Designing a nanobody against Enhancer of rudimentary homolog

The target was Enhancer of rudimentary homolog: MAQRHTIILIQPTTNRATRTFMDYESVPAAMDGICGQFEKRLKEANPNLRNITYDVSDLYKYIEALTDLSALVFDPAILAYAPFDRSWIKQQAFQRLKRLAKN

Starting nanobody, numbered sequentially along the chain: EVQLVESGGGLVQPGGSLTLSCAASGSTFSSYAMAWYRQAPGKKRELVAGITTRGIAFYMDSVKGRFTISRDNAKNSVYLQMNSLRAEDTAVYYCAAMSNSRTQDLNYWGQGTLVTVSS

Here is the predicted structure of the unmutated complex.
Amino acid sequence: MAQRHTIILIQPTTNRATRTFMDYESVPAAMDGICGQFEKRLKEANPNLRNITYDVSDLYKYIEALTDLSALVFDPAILAYAPFDRSWIKQQAFQRLKRLAKN
Amino acid sequence: EVQLVESGGGLVQPGGSLTLSCAASGSTFSSYAMAWYRQAPGKKRELVAGITTRGIAFYMDSVKGRFTISRDNAKNSVYLQMNSLRAEDTAVYYCAAMSNSRTQDLNYWGQGTLVTVSS
């Protein structure tokens, strides 16, 4: 199936200098990116830990704490980008983590 | 790694126009999303405009309709067309190549080019 180009718009804190964006070739790749950002924050906060583990509720707390987070996903049926909010992103990240845990 | 060089800054009257250019060298330019940030005196750096690898542009609200970001992958260049300039647009403008790597990469930055809008 065709990959859906995905743009993540993010502002982690109320400081507007933290506003940035990233783009990915697919929704799963974008979710891996978001999880990676969270994992980087955990590593920075816990520099003495060799391995980082977390559950889905930790990821959700991270996502809810971001000042701004949204996605634009290319929809080939309309040849345009559809907007998605952080609730959708949470669900997609959860589905991604479930899929990785099975294999 | 990517090396970025900005140009096109200068002194301009309010209502005037400038085009900023950013030339990239090093790694494959087309694989990077690109952005312009600016830093006004006494203020923190802020995102002004961004353009994805697929050419989708984003702007801060205060510049929408006045600024246009574009890219030319054949020339490894990104541009910022600035129209209807205002005194508050006075800043050093920085070109950035945006990392989408999970945990390792930092954005790459140019040295900046000064835009002064005097009234």

All structures and binding outcomes here were predicted by computer, and none came from an experiment.

1. Valine in place of the nanobody's Ile51 left computed binding about level. Both side chains at this CDR2 position only grazed the target's Phe21, so trimming one carbon probably mattered little. The starting design remained the baseline.

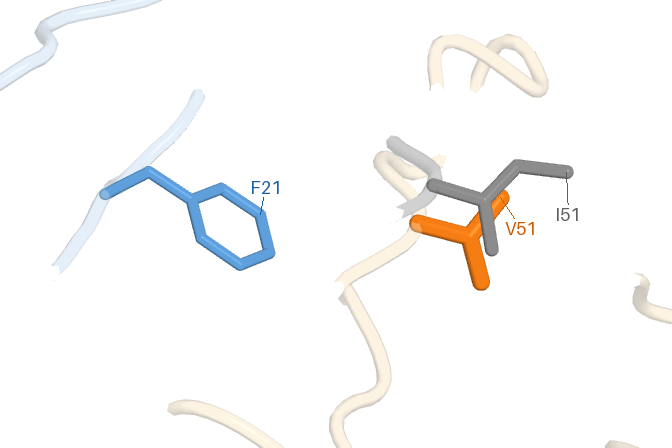
Valine in place of Ile51 near the target's Phe21, with the old side chain gray, the new one orange and the target blue. Only one of the repeated predictions is pictured each time, with dashes for its possible hydrogen bonds; the discussion ignores those that don't recur across predictions.

2. With arginine in place of Thr52, computed binding fell steeply. This CDR2 threonine had nestled against the target's Ile7, Phe21 and Asp23, and the mutant could not be placed reliably. Arginine was probably too long for that space, even with an acidic partner nearby.

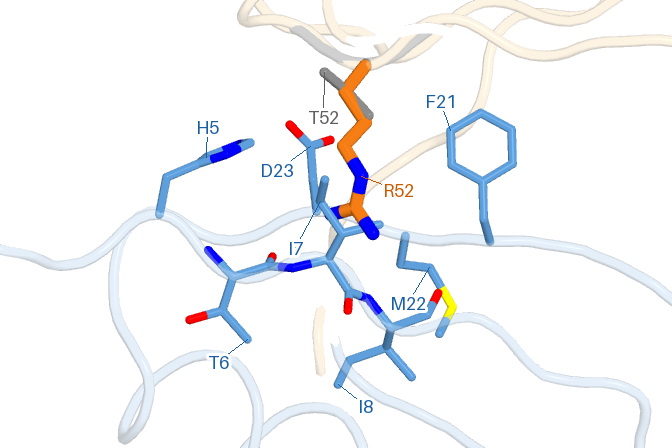
Arginine in place of Thr52, overlaid on the earlier pose, with target residues including Ile7, Phe21 and Asp23.

3. Serine in place of Arg54, also in CDR2, sent computed binding far down. The arginine had rested on the target's His5 and formed a salt bridge with its Glu25. No dependable pose emerged for the mutant, but a short, neutral serine seemed unlikely to supply either contact.

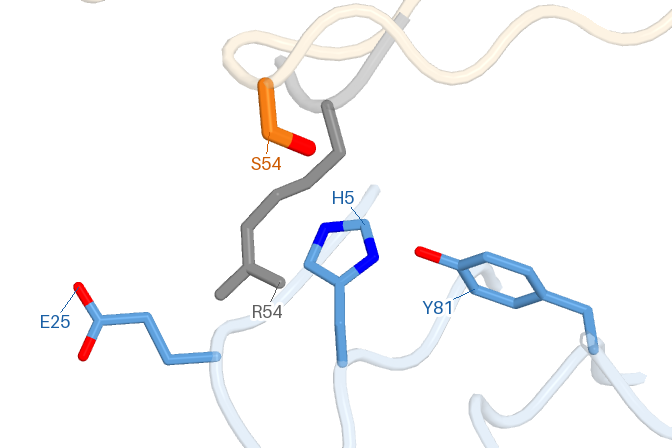
Serine in place of Arg54, with the target's His5, Glu25 and Tyr81.

4. Lysine in place of Arg54, together with leucine in place of Thr103, lowered computed binding. Lysine kept the charge that had paired with the target's Glu25, and Thr103 in CDR3 had only brushed the target's Lys40, yet the pose became uncertain. Arginine's reach and flat, hydrogen-bonding tip may have mattered, though the leucine could also have been responsible.

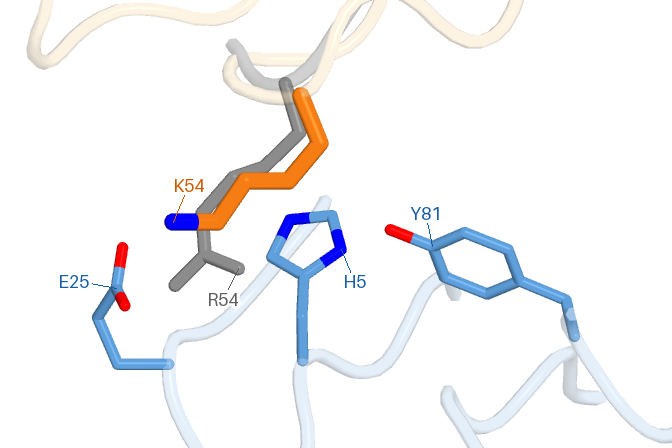
Lysine in place of Arg54, with the target's His5, Glu25 and Tyr81.

5. Leucine in place of Ser99 raised computed binding, and this mutant became the baseline. The CDR3 serine had hardly reached the target's Met22, and leucine made no consistent contact. Elsewhere, the binder's Asp105 gained a salt bridge to the target's Lys40, while its Asn100 lost contact with target Tyr24 and a hydrogen bond to the backbone of target Asp23. The benefit may have come indirectly, through a shift in the loop.

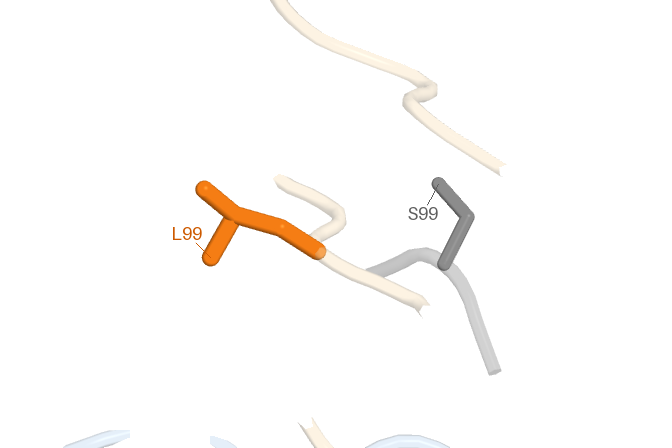
Leucine in place of Ser99, with no target residue near enough to draw.

6. With threonine in place of Ser31, computed binding went up, and the substitution was carried forward. Neither residue at this CDR1 position held a steady contact with the target, so the contacts did not explain the gain.

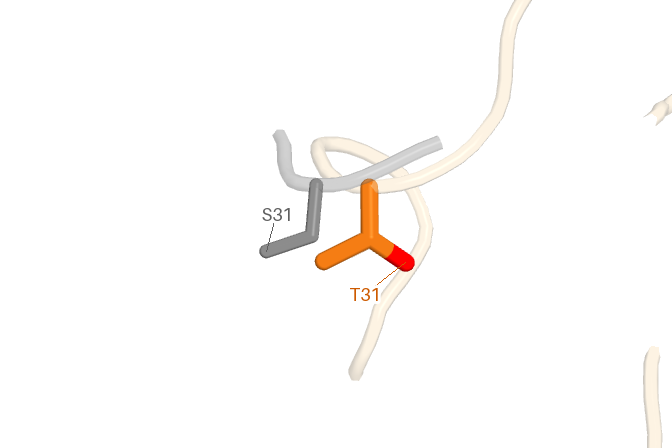
Threonine in place of Ser31, with no target residue within drawing range.

7. Aspartate in place of Asn100 brought a large drop in computed binding. In the baseline, this CDR3 asparagine lay against the target's Met22 and hydrogen-bonded to its Tyr24. Aspartate held neither contact. The binder's Thr52 also left target Phe21, and its Arg102 lost a salt bridge to target Asp32. A negative charge probably suited this partly nonpolar patch poorly.

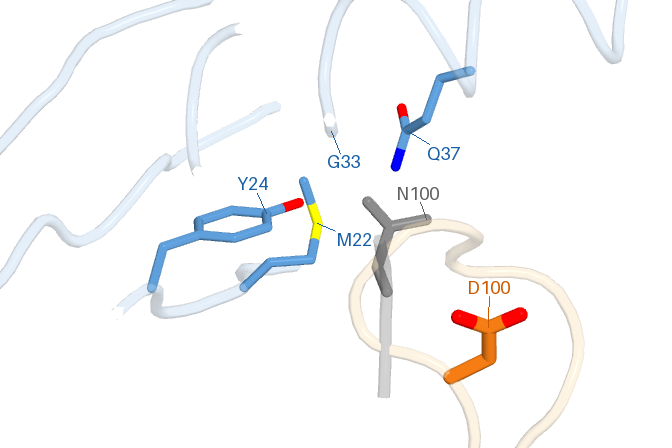
Aspartate in place of Asn100, with the target's Met22, Tyr24, Gly33 and Gln37.

8. This mutant had valine in place of Ala33 and lysine in place of Arg102, and computed binding dropped sharply. Ala33 in CDR1 had sat on the target's Phe21, while Arg102 in CDR3 had formed salt bridges with the target's Asp32 and Glu39. Valine may have crowded the ring, or lysine may have failed to span both acids. With two changes and no trustworthy pose, the cause stayed open.

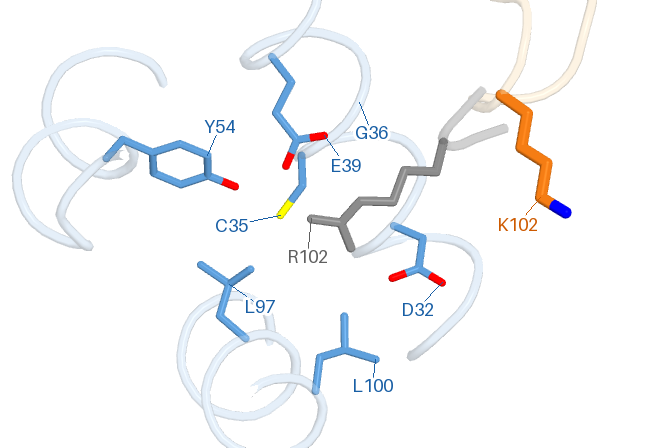
Lysine in place of Arg102, overlaid on the earlier pose, with target residues including Asp32 and Glu39.

9. Isoleucine in place of Asn100 and phenylalanine in place of Asp105 moved computed binding up, and both joined the baseline. Isoleucine kept the contact with the target's Met22, added one with its Gln37, and hydrogen-bonded to its Tyr24 through the binder's backbone. Phenylalanine exchanged aspartate's hydrogen bond to target Gln37 and salt bridge to target Lys40 for packing against Gly36, Gln37 and Lys40 on that helix. Glycine leaves room for a ring, and glutamine and lysine have nonpolar stems, which may explain the fit. Neither substitution was tested alone.

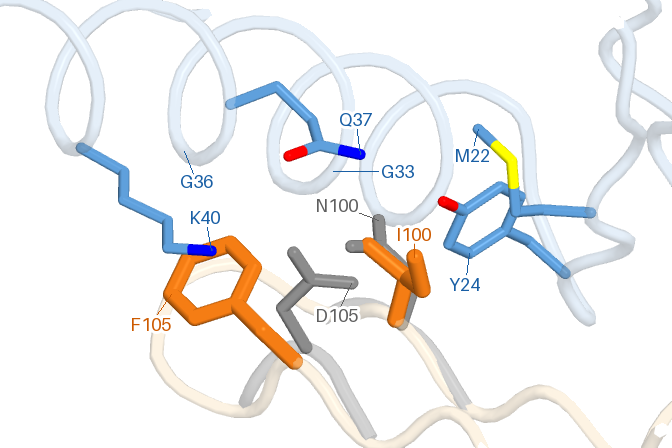
Isoleucine in place of Asn100 and phenylalanine in place of Asp105, with target residues including Met22, Tyr24, Gly36, Gln37 and Lys40.

10. With phenylalanine in place of Ala35 and leucine in place of Arg102, computed binding went far down. Ala35 in CDR1 had just reached the target's Phe21, and a large ring may not have fitted there. Leucine removed a positive charge near the target's Arg96, but could not form arginine's salt bridges to target Asp32 and Glu39. The mutant had no reliable pose, and either change could have done the damage.

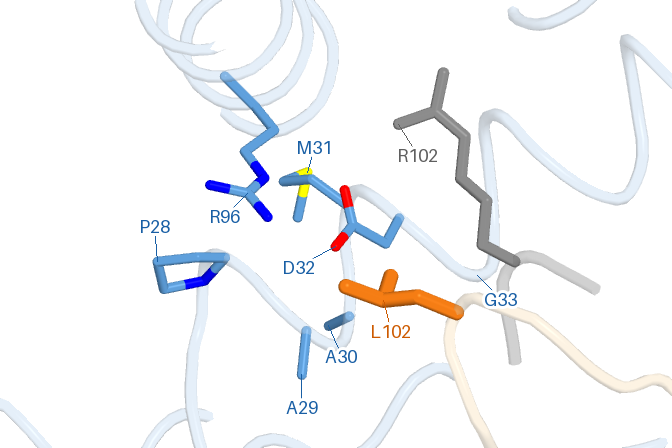
Leucine in place of Arg102, overlaid on the earlier pose, with target residues including Asp32 and Arg96.

11. Aspartate in place of Asn107 took computed binding down. Neither side chain at this CDR3 position engaged the target consistently. The binder's Arg102 no longer sat near the like-charged target Arg96, which should have helped if anything, so the contacts left the decline unexplained.

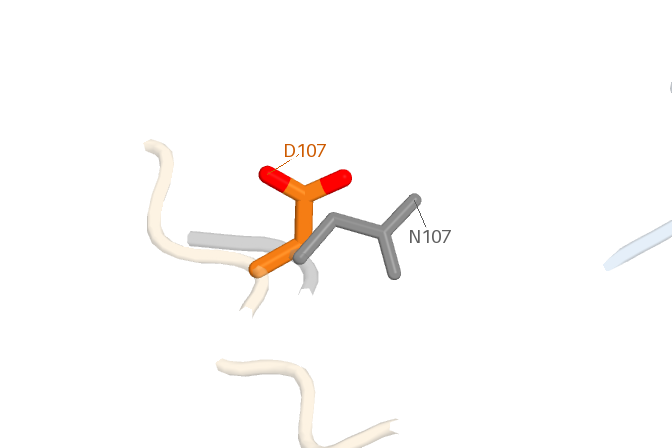
Aspartate in place of Asn107, with no target residue close enough to show.

12. Glycine in place of Thr103 cut computed binding heavily. The threonine had made no lasting contact, and glycine only skimmed the target's Gly33, Gly36 and Gln37, but their neighbours rearranged. The binder's Ile100 traded its backbone hydrogen bond to target Tyr24 for simple packing and left target Gln37. Its Arg102 stopped resting on target Asp32, while its Phe105 picked up target Met22. Glycine's flexibility may have unsettled the shape of CDR3.

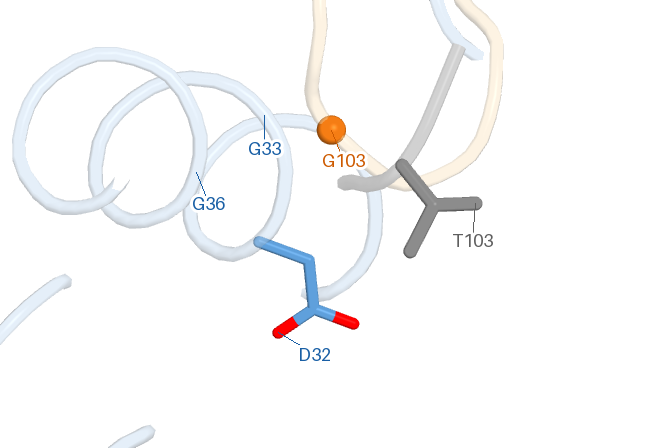
Glycine in place of Thr103, with the old binder overlaid on the new pose beside the target's Asp32, Gly33 and Gly36.

13. Phenylalanine in place of Met34, combined with valine in place of Thr52, made computed binding much lower. Position 34 in CDR1 only grazed the target's Phe21 before and after. Valine kept threonine's contacts with the target's Ile7, Phe21 and Asp23 but lost one with its His5. The missing hydroxyl may have mattered, or phenylalanine may have strained the nanobody's core, toward which position 34 usually points.

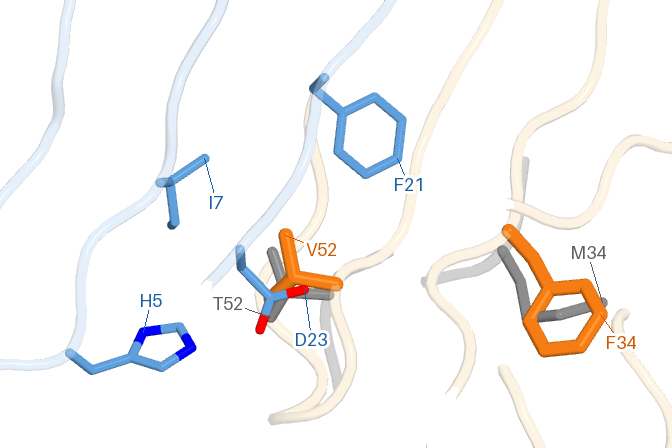
Valine in place of Thr52 and phenylalanine in place of Met34, with the target's His5, Ile7, Phe21 and Asp23.

14. With methionine in place of Ile100, computed binding was essentially unchanged, and isoleucine stayed. Methionine lost the contact with the target's Gln37 but still lay against its Met22 and made the backbone hydrogen bond to its Tyr24. The two shared contacts were probably the more important ones.

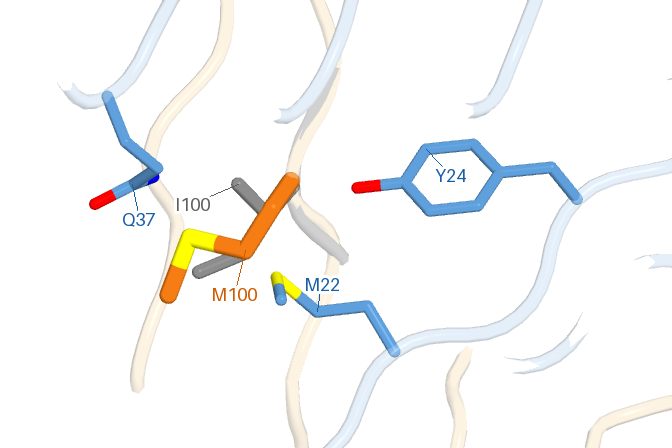
Methionine in place of Ile100, with the target's Met22, Tyr24 and Gln37.

15. Glutamine in place of Ala33 drove computed binding steeply down. It still touched the target's Phe21 and even added hydrogen bonds to the target backbone at Phe21 and Asp23. However, the binder's Met98 came off Phe21, and its framework Tyr37 lost a hydrogen bond to the backbone of target Arg19. The longer side chain seemingly wedged the neighbouring surfaces apart.

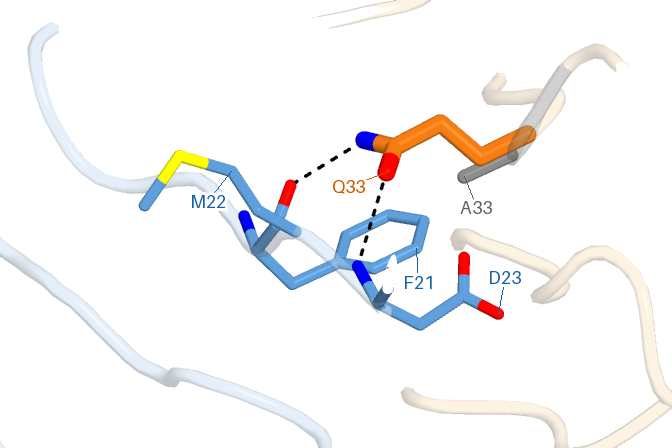
Glutamine in place of Ala33, with the target's Phe21, Met22 and Asp23.

16. Arginine in place of Phe105 reduced computed binding. It hydrogen-bonded to the target's Gln37 and lay along both that residue and Lys40, but no longer covered target Gly36. The binder's Ile100 also lost target Met22, and the separation of its Arg102 from target Arg96 did not compensate. A flat, neutral ring probably suited this helix better than a positive charge beside a lysine.

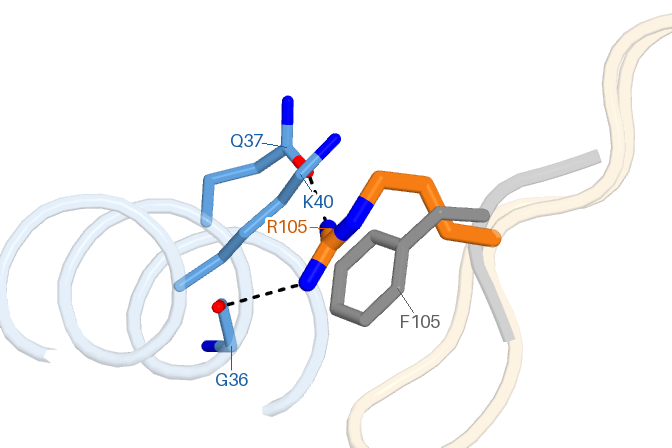
Arginine in place of Phe105, with the target's Gly36, Gln37 and Lys40.

The best design was the ninth mutant, with threonine in place of Ser31, leucine in place of Ser99, isoleucine in place of Asn100 and phenylalanine in place of Asp105. Its computed binding was far above that of the starting nanobody, and its interface was predicted with moderate confidence.

Final sequence: EVQLVESGGGLVQPGGSLTLSCAASGSTFSTYAMAWYRQAPGKKRELVAGITTRGIAFYMDSVKGRFTISRDNAKNSVYLQMNSLRAEDTAVYYCAAMLISRTQFLNYWGQGTLVTVSS

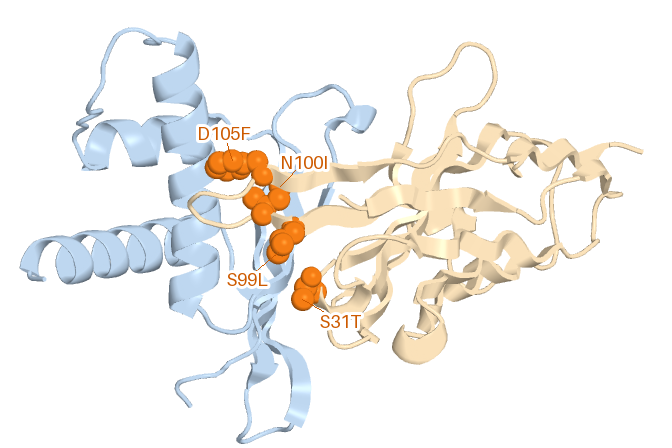
The final complex, with the target pale blue, the binder pale orange and its Thr31, Leu99, Ile100 and Phe105 side chains as orange spheres.

Against the target's strands, the predictions favored compact binder residues: Ala33 on Phe21, and Thr52 among His5, Ile7, Phe21 and Asp23. Around them, the binder's Thr53 hydrogen-bonded to target Asp23, its Ile56, Phe58 and Met98 supplied nonpolar contacts, and its framework met the target between Asn15 and Thr20, although these supporting positions were never varied. Arginine appeared preferable at binder position 54, facing target Glu25, and at 102, facing target Asp32 and Glu39, but the evidence for 102 came only from double mutants.

In CDR3, the predictions favored isoleucine or methionine at 100 against the target's Met22, paired with phenylalanine at 105 over the target helix at Gly36. The binder's Thr31 and Leu99 were also preferred despite making no steady contact. The changes to avoid, on these predictions, were bulk near the target's Phe21, removal of either arginine, aspartate at binder positions 100 or 107, glycine at 103 and arginine at 105.